Side-chain swaps in a nanobody against a DUF3806 protein

The surface this nanobody covers is made of several strands, the helices beside them and a loop near the start of the target chain, and it mixes hydrophobic, polar and acidic residues. The target is a DUF3806 domain-containing protein from Dermacoccaceae, possibly just one domain of it. All structures here are models, and all binding effects are computed from them rather than measured.

Target sequence: MSDNDIRIQPLDRAAHRALTGWIADAERAGIDIDDASSMEKAYEDYFTSVQETPAAERTDPTQVLTMIGIAMGEHVQRRTEVSWRVATDADGPDLALVGADETGVFFPVDPVADNWNAGQRGWLAEFTEQVVASLGAPPA

Starting nanobody: DVQLQESGGGLVQAGGSLRLSCAASGSIPTFFIVGWWRQAPGKEREFVARIYFSTAVTLADSVKGRFTISIDSAENTLALQMNRLKPEDTAVYYCFARRRRDYWGQGTQVTVSS

Backbone model:
């Protein structure tokens, strides 16, 4: 498979369970998926808690960032015509949102991880609303 | 890694037209975002046009009605049709794409003479 190829497939049983599991984790963590500000608060609170933790004691943030990213992706899916799919590239399969005719592959965890690594705050709610608005959905 | 290559820049008189094209090593319709940004001398890079999910077009206010962005799936290119060009459109124009990562082209110079 070329590094530039991407394969899009419907959710299989395992991917569906992973998706519903992440959504349930987000809700248990107190995230209101229908509220972009709630997701941003979760991200900001986690960012603060890590900054208050000595660097040597910090743990891998991947699970928390994945949970938040999937919650944001689910918010977008609920308000728009995009669909969850499994998208596979050279890095392997991952949960993604795609538009009509399986176009516009969006990996919702990616912007969360990217902004986290860049130390960025205050972005998540605005980013989420920009994506939703660009797809023609009314403001929440 | 995805590589982007712009073409079609050049010198044009005010009121004229140019068509920029961007070729990509990955399938353009699969990118979450594709678009065009520009940078004039001494200024920050600014948004011109983008497409979300291969269908949802957004244009900067300064180019609405003059510029059109489109994807040619058969040729796997992103295009920017620029009409009624003004001297303030003079800039280096960059092709942009986002899927897993952000990818930028090297840029193509557009110069609009008065």

Residues are numbered sequentially along each chain, with no antibody numbering scheme. Every swap is in the nanobody. Each candidate is built on and compared with the baseline, the best design so far.

1. Should F53T be a priority when choosing binders to make? No, predicted binding falls steeply. Phe53, in CDR2, rests against the target's Val82, Leu97, Val98, Gly104, Phe106 and Leu135, and its backbone hydrogen-bonds to target Thr103. With threonine, the model cannot place the nanobody reliably. A small, polar side chain probably leaves this largely hydrophobic site unfilled.

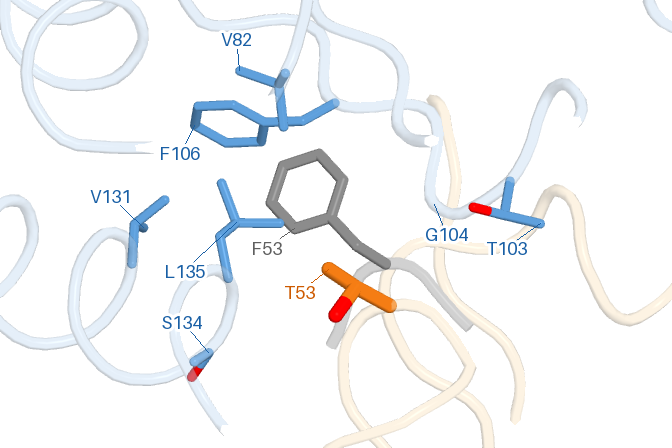
F53T near target Val82, Phe106 and Leu135, with the old side chain gray, the new one orange and target residues blue. Here and below, any dashes link polar atoms that lie close in one sampled model; a bond that most other predictions lack is treated as absent in the text.

2. True or false: T30M+Y52D+R98T binds less tightly than the baseline? True, and by a wide margin in the prediction. In the baseline, CDR1's Thr30 touches target Ile6 and forms a backbone hydrogen bond with target Val105. CDR2's Tyr52 lies against target Ser134, and CDR3's Arg98 grazes target Phe127. The candidate has no dependable bound arrangement, and the blame cannot be divided among its swaps.

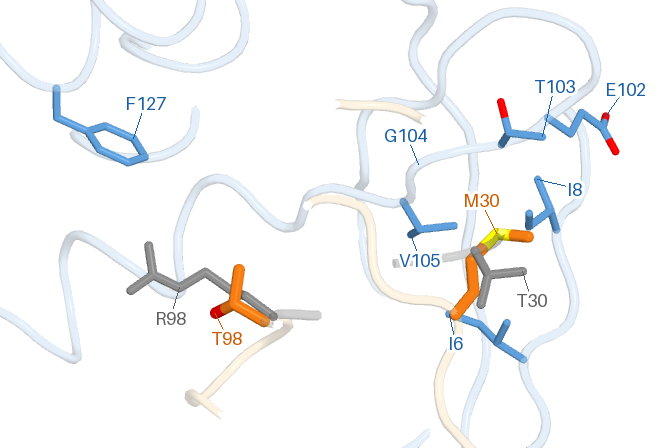
T30M and R98T laid onto the baseline pose, near target Ile6, Val105 and Phe127.

3. How does F32L+Y52F+F53N compare with the baseline in affinity? It is predicted to fall far short. Phe32, in CDR1, contacts the target's Phe106, Phe127 and Val131, with a backbone hydrogen bond to Val105. The candidate removes this ring, the ring of Phe53 and the hydroxyl of Tyr52, and no convincing complex emerges. Polar asparagine at 53 is a plausible cause, given the threonine result, but it is not tested alone.

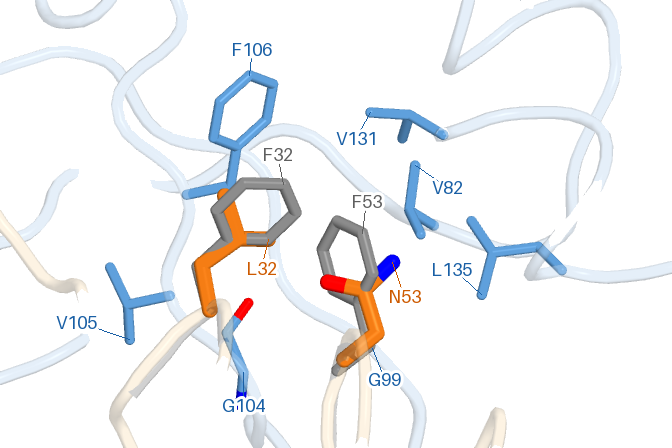
F53N and F32L laid onto the baseline pose, near target Val82, Phe106 and Leu135.

4. What happens to binding with P29I+F31M+S54A? Predicted binding increases. In CDR1, Ile29 keeps proline's backbone hydrogen bond to target Gly104 and adds contact with target Thr103, while Met31 only brushes target Gly104 and Val105, as Phe31 does. In CDR2, Ala54 touches Thr103 just as serine does. The nanobody's Phe32 loses contact with target Val131. Extra nonpolar packing around Thr103 may explain the gain, though no single swap can be credited. All three are carried into the new baseline.

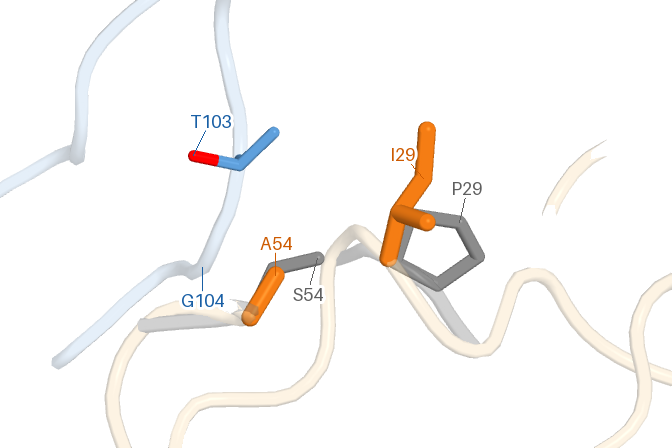
P29I and S54A beside target Thr103 and Gly104.

5. Briefly, what does F32A do to binding? It severely impairs it in the model. The baseline's Phe32 sits against target Phe106 and Phe127, whereas the alanine candidate finds no reliable placement. A methyl group presumably cannot span the space between those aromatic rings.

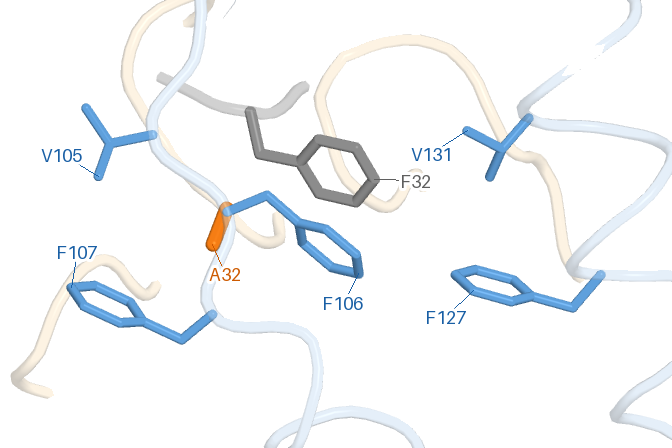
F32A near target Phe106, Phe127 and Val131.

6. Does T58Q+R100E+R101Q deserve priority? No, computed binding drops sharply. In the baseline, CDR2's Thr58 hydrogen-bonds to target Ser134. In CDR3, Arg100 forms salt bridges with target Asp94 and Asp110 and leans on Phe107, while Arg101 hardly reaches target Asp3. The candidate's position on the target is uncertain. Glutamate facing aspartates should be repelled, making R100E the likeliest cause, although the other swaps may contribute.

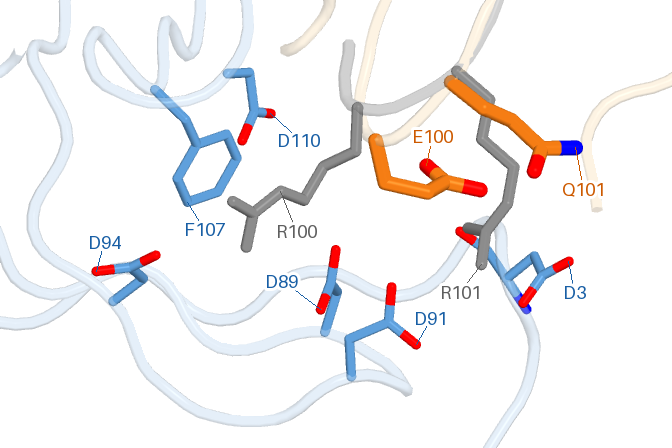
R100E and R101Q laid onto the baseline pose, near target Asp3, Asp94 and Asp110.

7. True or false: S27R binds less tightly than the baseline? False, predicted binding is roughly equal. Ser27, in CDR1, only skims target Asn4. Arginine reaches farther and hydrogen-bonds to the backbone of target Ile6, while the nanobody's Phe53 loses contact with target Leu97. These changes may offset each other, or the new bond may be worth little. The swap is not kept.

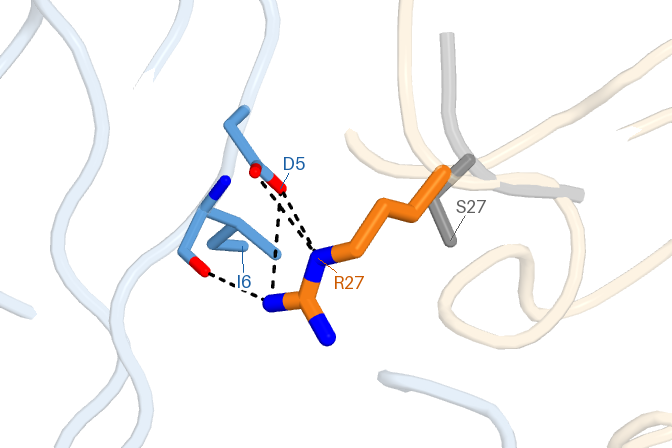
S27R beside target Asp5 and Ile6.

8. How does R100K measure up to the baseline in affinity? Its computed affinity is far lower. Lysine keeps the positive charge, yet the model no longer settles on a complex, so charge alone appears insufficient. Arginine's broad, flat guanidinium group is probably better at bridging target Asp94 and Asp110 while the side chain lies against Phe107.

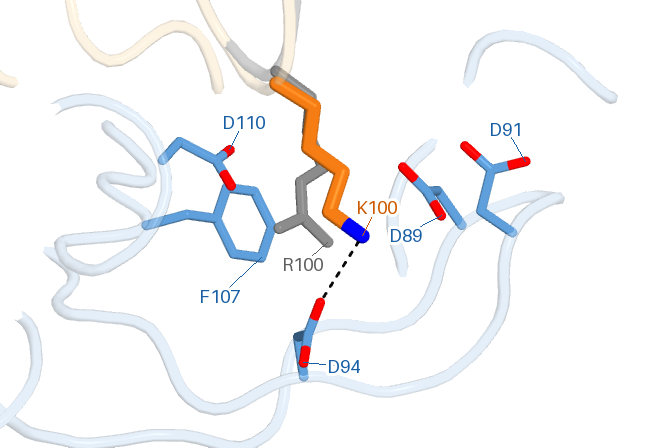
R100K near target Asp94, Phe107 and Asp110.

9. Suppose we introduce S27T+I29R+F32L: what happens to binding? It is expected to decrease greatly. All three swaps are in CDR1. They alter the marginal contact of Ser27 with target Asn4, put a charge where Ile29 meets target Thr103, and remove the ring that touches target Phe106 and Phe127. No trustworthy placement results. Either of the latter two swaps could be responsible, but this candidate cannot separate them.

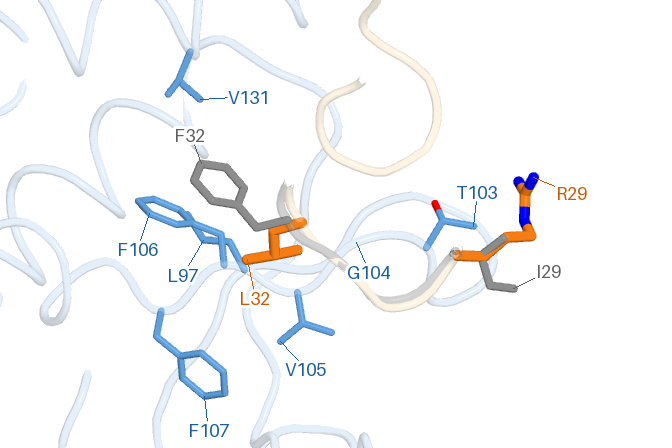
F32L and I29R laid onto the baseline pose, near target Thr103, Phe106 and Val131.

10. In short, how does F32E affect binding? It badly impairs predicted binding. The nanobody's contact with target Phe106 and Phe127 gives way to an unresolved complex. As with alanine, the ring is gone, and burying a carboxylate among hydrophobic residues probably adds a further cost.

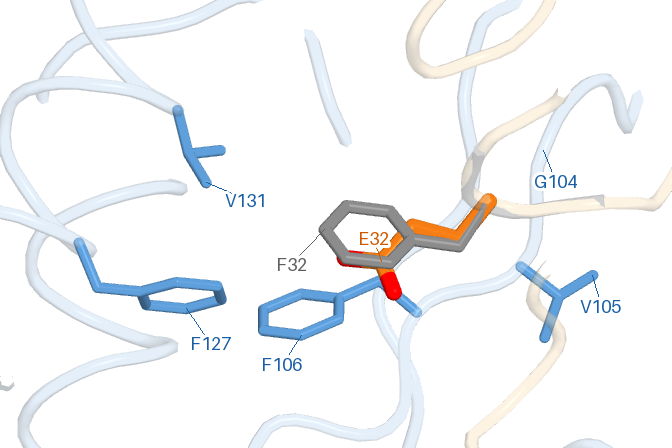
F32E laid onto the baseline pose, near target Phe106, Phe127 and Val131.

11. Should Y52L be high on the list to make? Yes, predicted binding rises greatly. In the baseline, Tyr52 hydrogen-bonds to target Gln130 and presses against Ser134. Leucine loses that bond and scarcely meets Ser134, while the backbone of the nanobody's framework residue Val2 gains a hydrogen bond to target Asn4. These contacts do not readily explain so large a gain, though a smaller side chain may let the nanobody seat better. Leu52 joins the baseline.

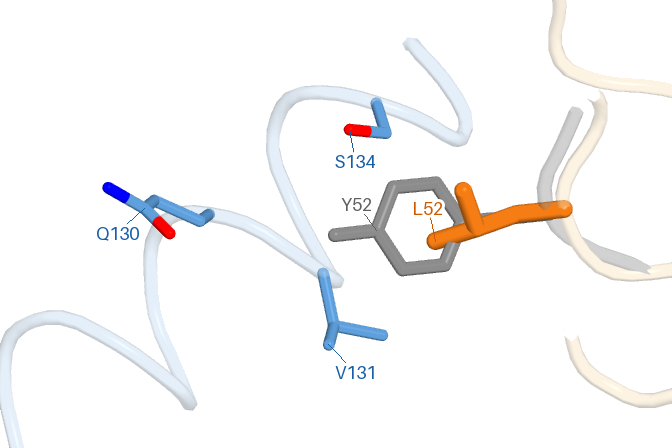
Y52L beside target Gln130, Val131 and Ser134.

12. True or false: S27R+I29V+R99H binds less tightly than the baseline? True, it is modelled to bind much less tightly. This time Arg27 makes no lasting contact. Val29 keeps the backbone bond to target Gly104 but loses isoleucine's contact with Thr103. In CDR3, Arg99 hydrogen-bonds to the backbone of target Asn4 and touches Ile6 and Val105, whereas histidine retains only Ile6. The nanobody's Val2 and Thr30 also let go of target Asn4 and Ile6, respectively. Since S27R is about neutral on the earlier baseline, the shorter side chains at 29 and 99 are the stronger suspects.

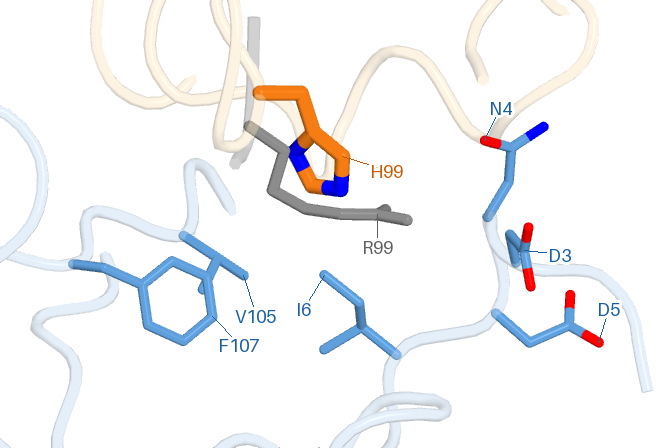
R99H near target Asn4, Ile6 and Val105.

13. Where does F32L stand against the baseline in affinity? Far below it, by prediction. Leucine still touches target Phe106 but no longer reaches Phe127. The nanobody's Phe53 also loses target Leu97, and its Val2 loses the bond to target Asn4. A like-charge approach between nanobody Asp1 and target Asp3 disappears, evidently without compensating. Together with the alanine and glutamate results, this suggests that position 32 needs the size and shape of the ring as well as its hydrophobicity.

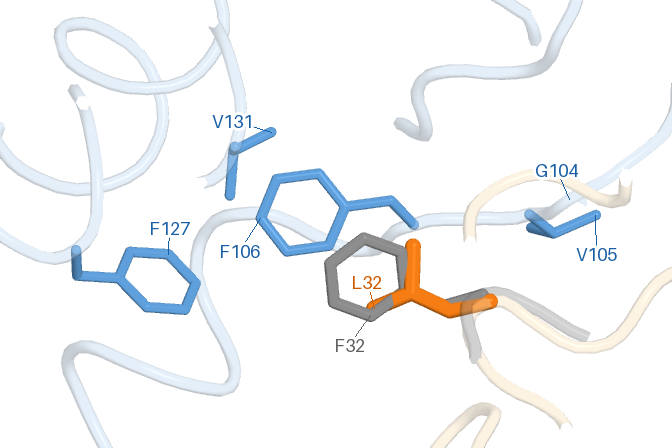
F32L near target Phe106, Phe127 and Val131.

14. If we introduce M31L+R99H+R100K, what happens to binding? Computed binding decreases heavily. The nanobody's Met31 has only glancing contact with target Gly104 and Val105, but Arg99 holds the target's Asn4 and Ile6, and Arg100 pairs with Asp94 and Asp110. With all three replaced, the model offers no firm placement. R100K alone does comparable damage on an earlier baseline and could be enough here, so little is learned about the other swaps.

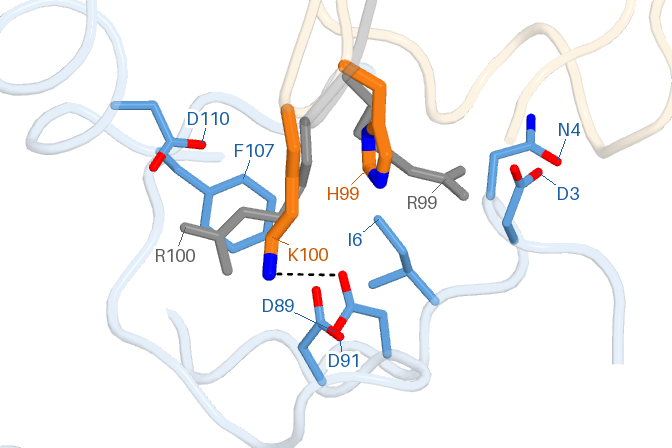
R99H and R100K near target Asn4, Ile6 and Asp110.

15. Briefly, what does F53Y do to binding? It strongly impairs it in the prediction. Phe53 nestles among the target's Val82, Leu97, Val98, Gly104, Phe106 and Leu135, but tyrosine makes no consistent target contact. The nanobody's Ala56 also loses target Ser134 and Leu135, and its Val2 loses the bond to target Asn4. The site probably has neither room nor a partner for the added hydroxyl, in keeping with its apparent dislike of polar threonine.

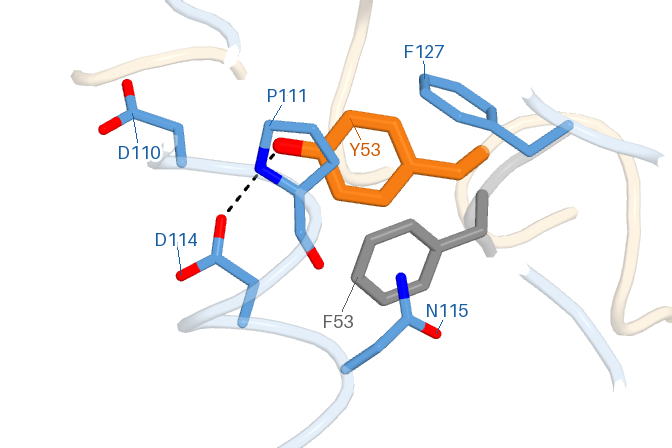
F53Y with the baseline binder laid onto the new pose, near target Asp110, Pro111, Asp114, Asn115 and Phe127.

The best design overall is candidate 11, which carries P29I+F31M+Y52L+S54A. It is predicted to bind far better than the starting nanobody, although confidence in its modelled interface is only moderate.

Final nanobody: DVQLQESGGGLVQAGGSLRLSCAASGSIITMFIVGWWRQAPGKEREFVARILFATAVTLADSVKGRFTISIDSAENTLALQMNRLKPEDTAVYYCFARRRRDYWGQGTQVTVSS

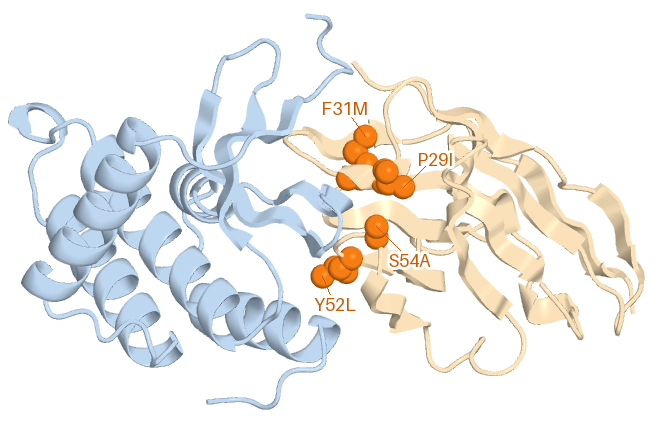
The whole final complex, with the target pale blue, the nanobody pale orange and the side chains that differ from the start as orange spheres.

Against this target, the predictions favor a nanobody anchored by two phenylalanines and an arginine. Phe53 fills the hydrophobic site around target Val82, Leu97, Val98, Phe106 and Leu135. Phe32 meets target Phe106 and Phe127, and Arg100 bridges target Asp94 and Asp110 beside Phe107.

Around these anchors, the predictions favor leucine over tyrosine at 52, and Ile29, Met31 and Ala54 as a group. The best model also keeps backbone hydrogen bonds from nanobody positions 29 and 30 to target Gly104 and Val105, and holds target Asn4 through Arg99 and the framework residues Asp1, Val2 and Ser25. Arg99 looks worth keeping, although it is never changed alone, and position 27 tolerates arginine without clear benefit.

The predictions argue against polar groups at 53, smaller or charged side chains at 32, and giving up arginine at 100. Even the conservative-looking swaps F53Y, F32L and R100K each carry a large predicted cost.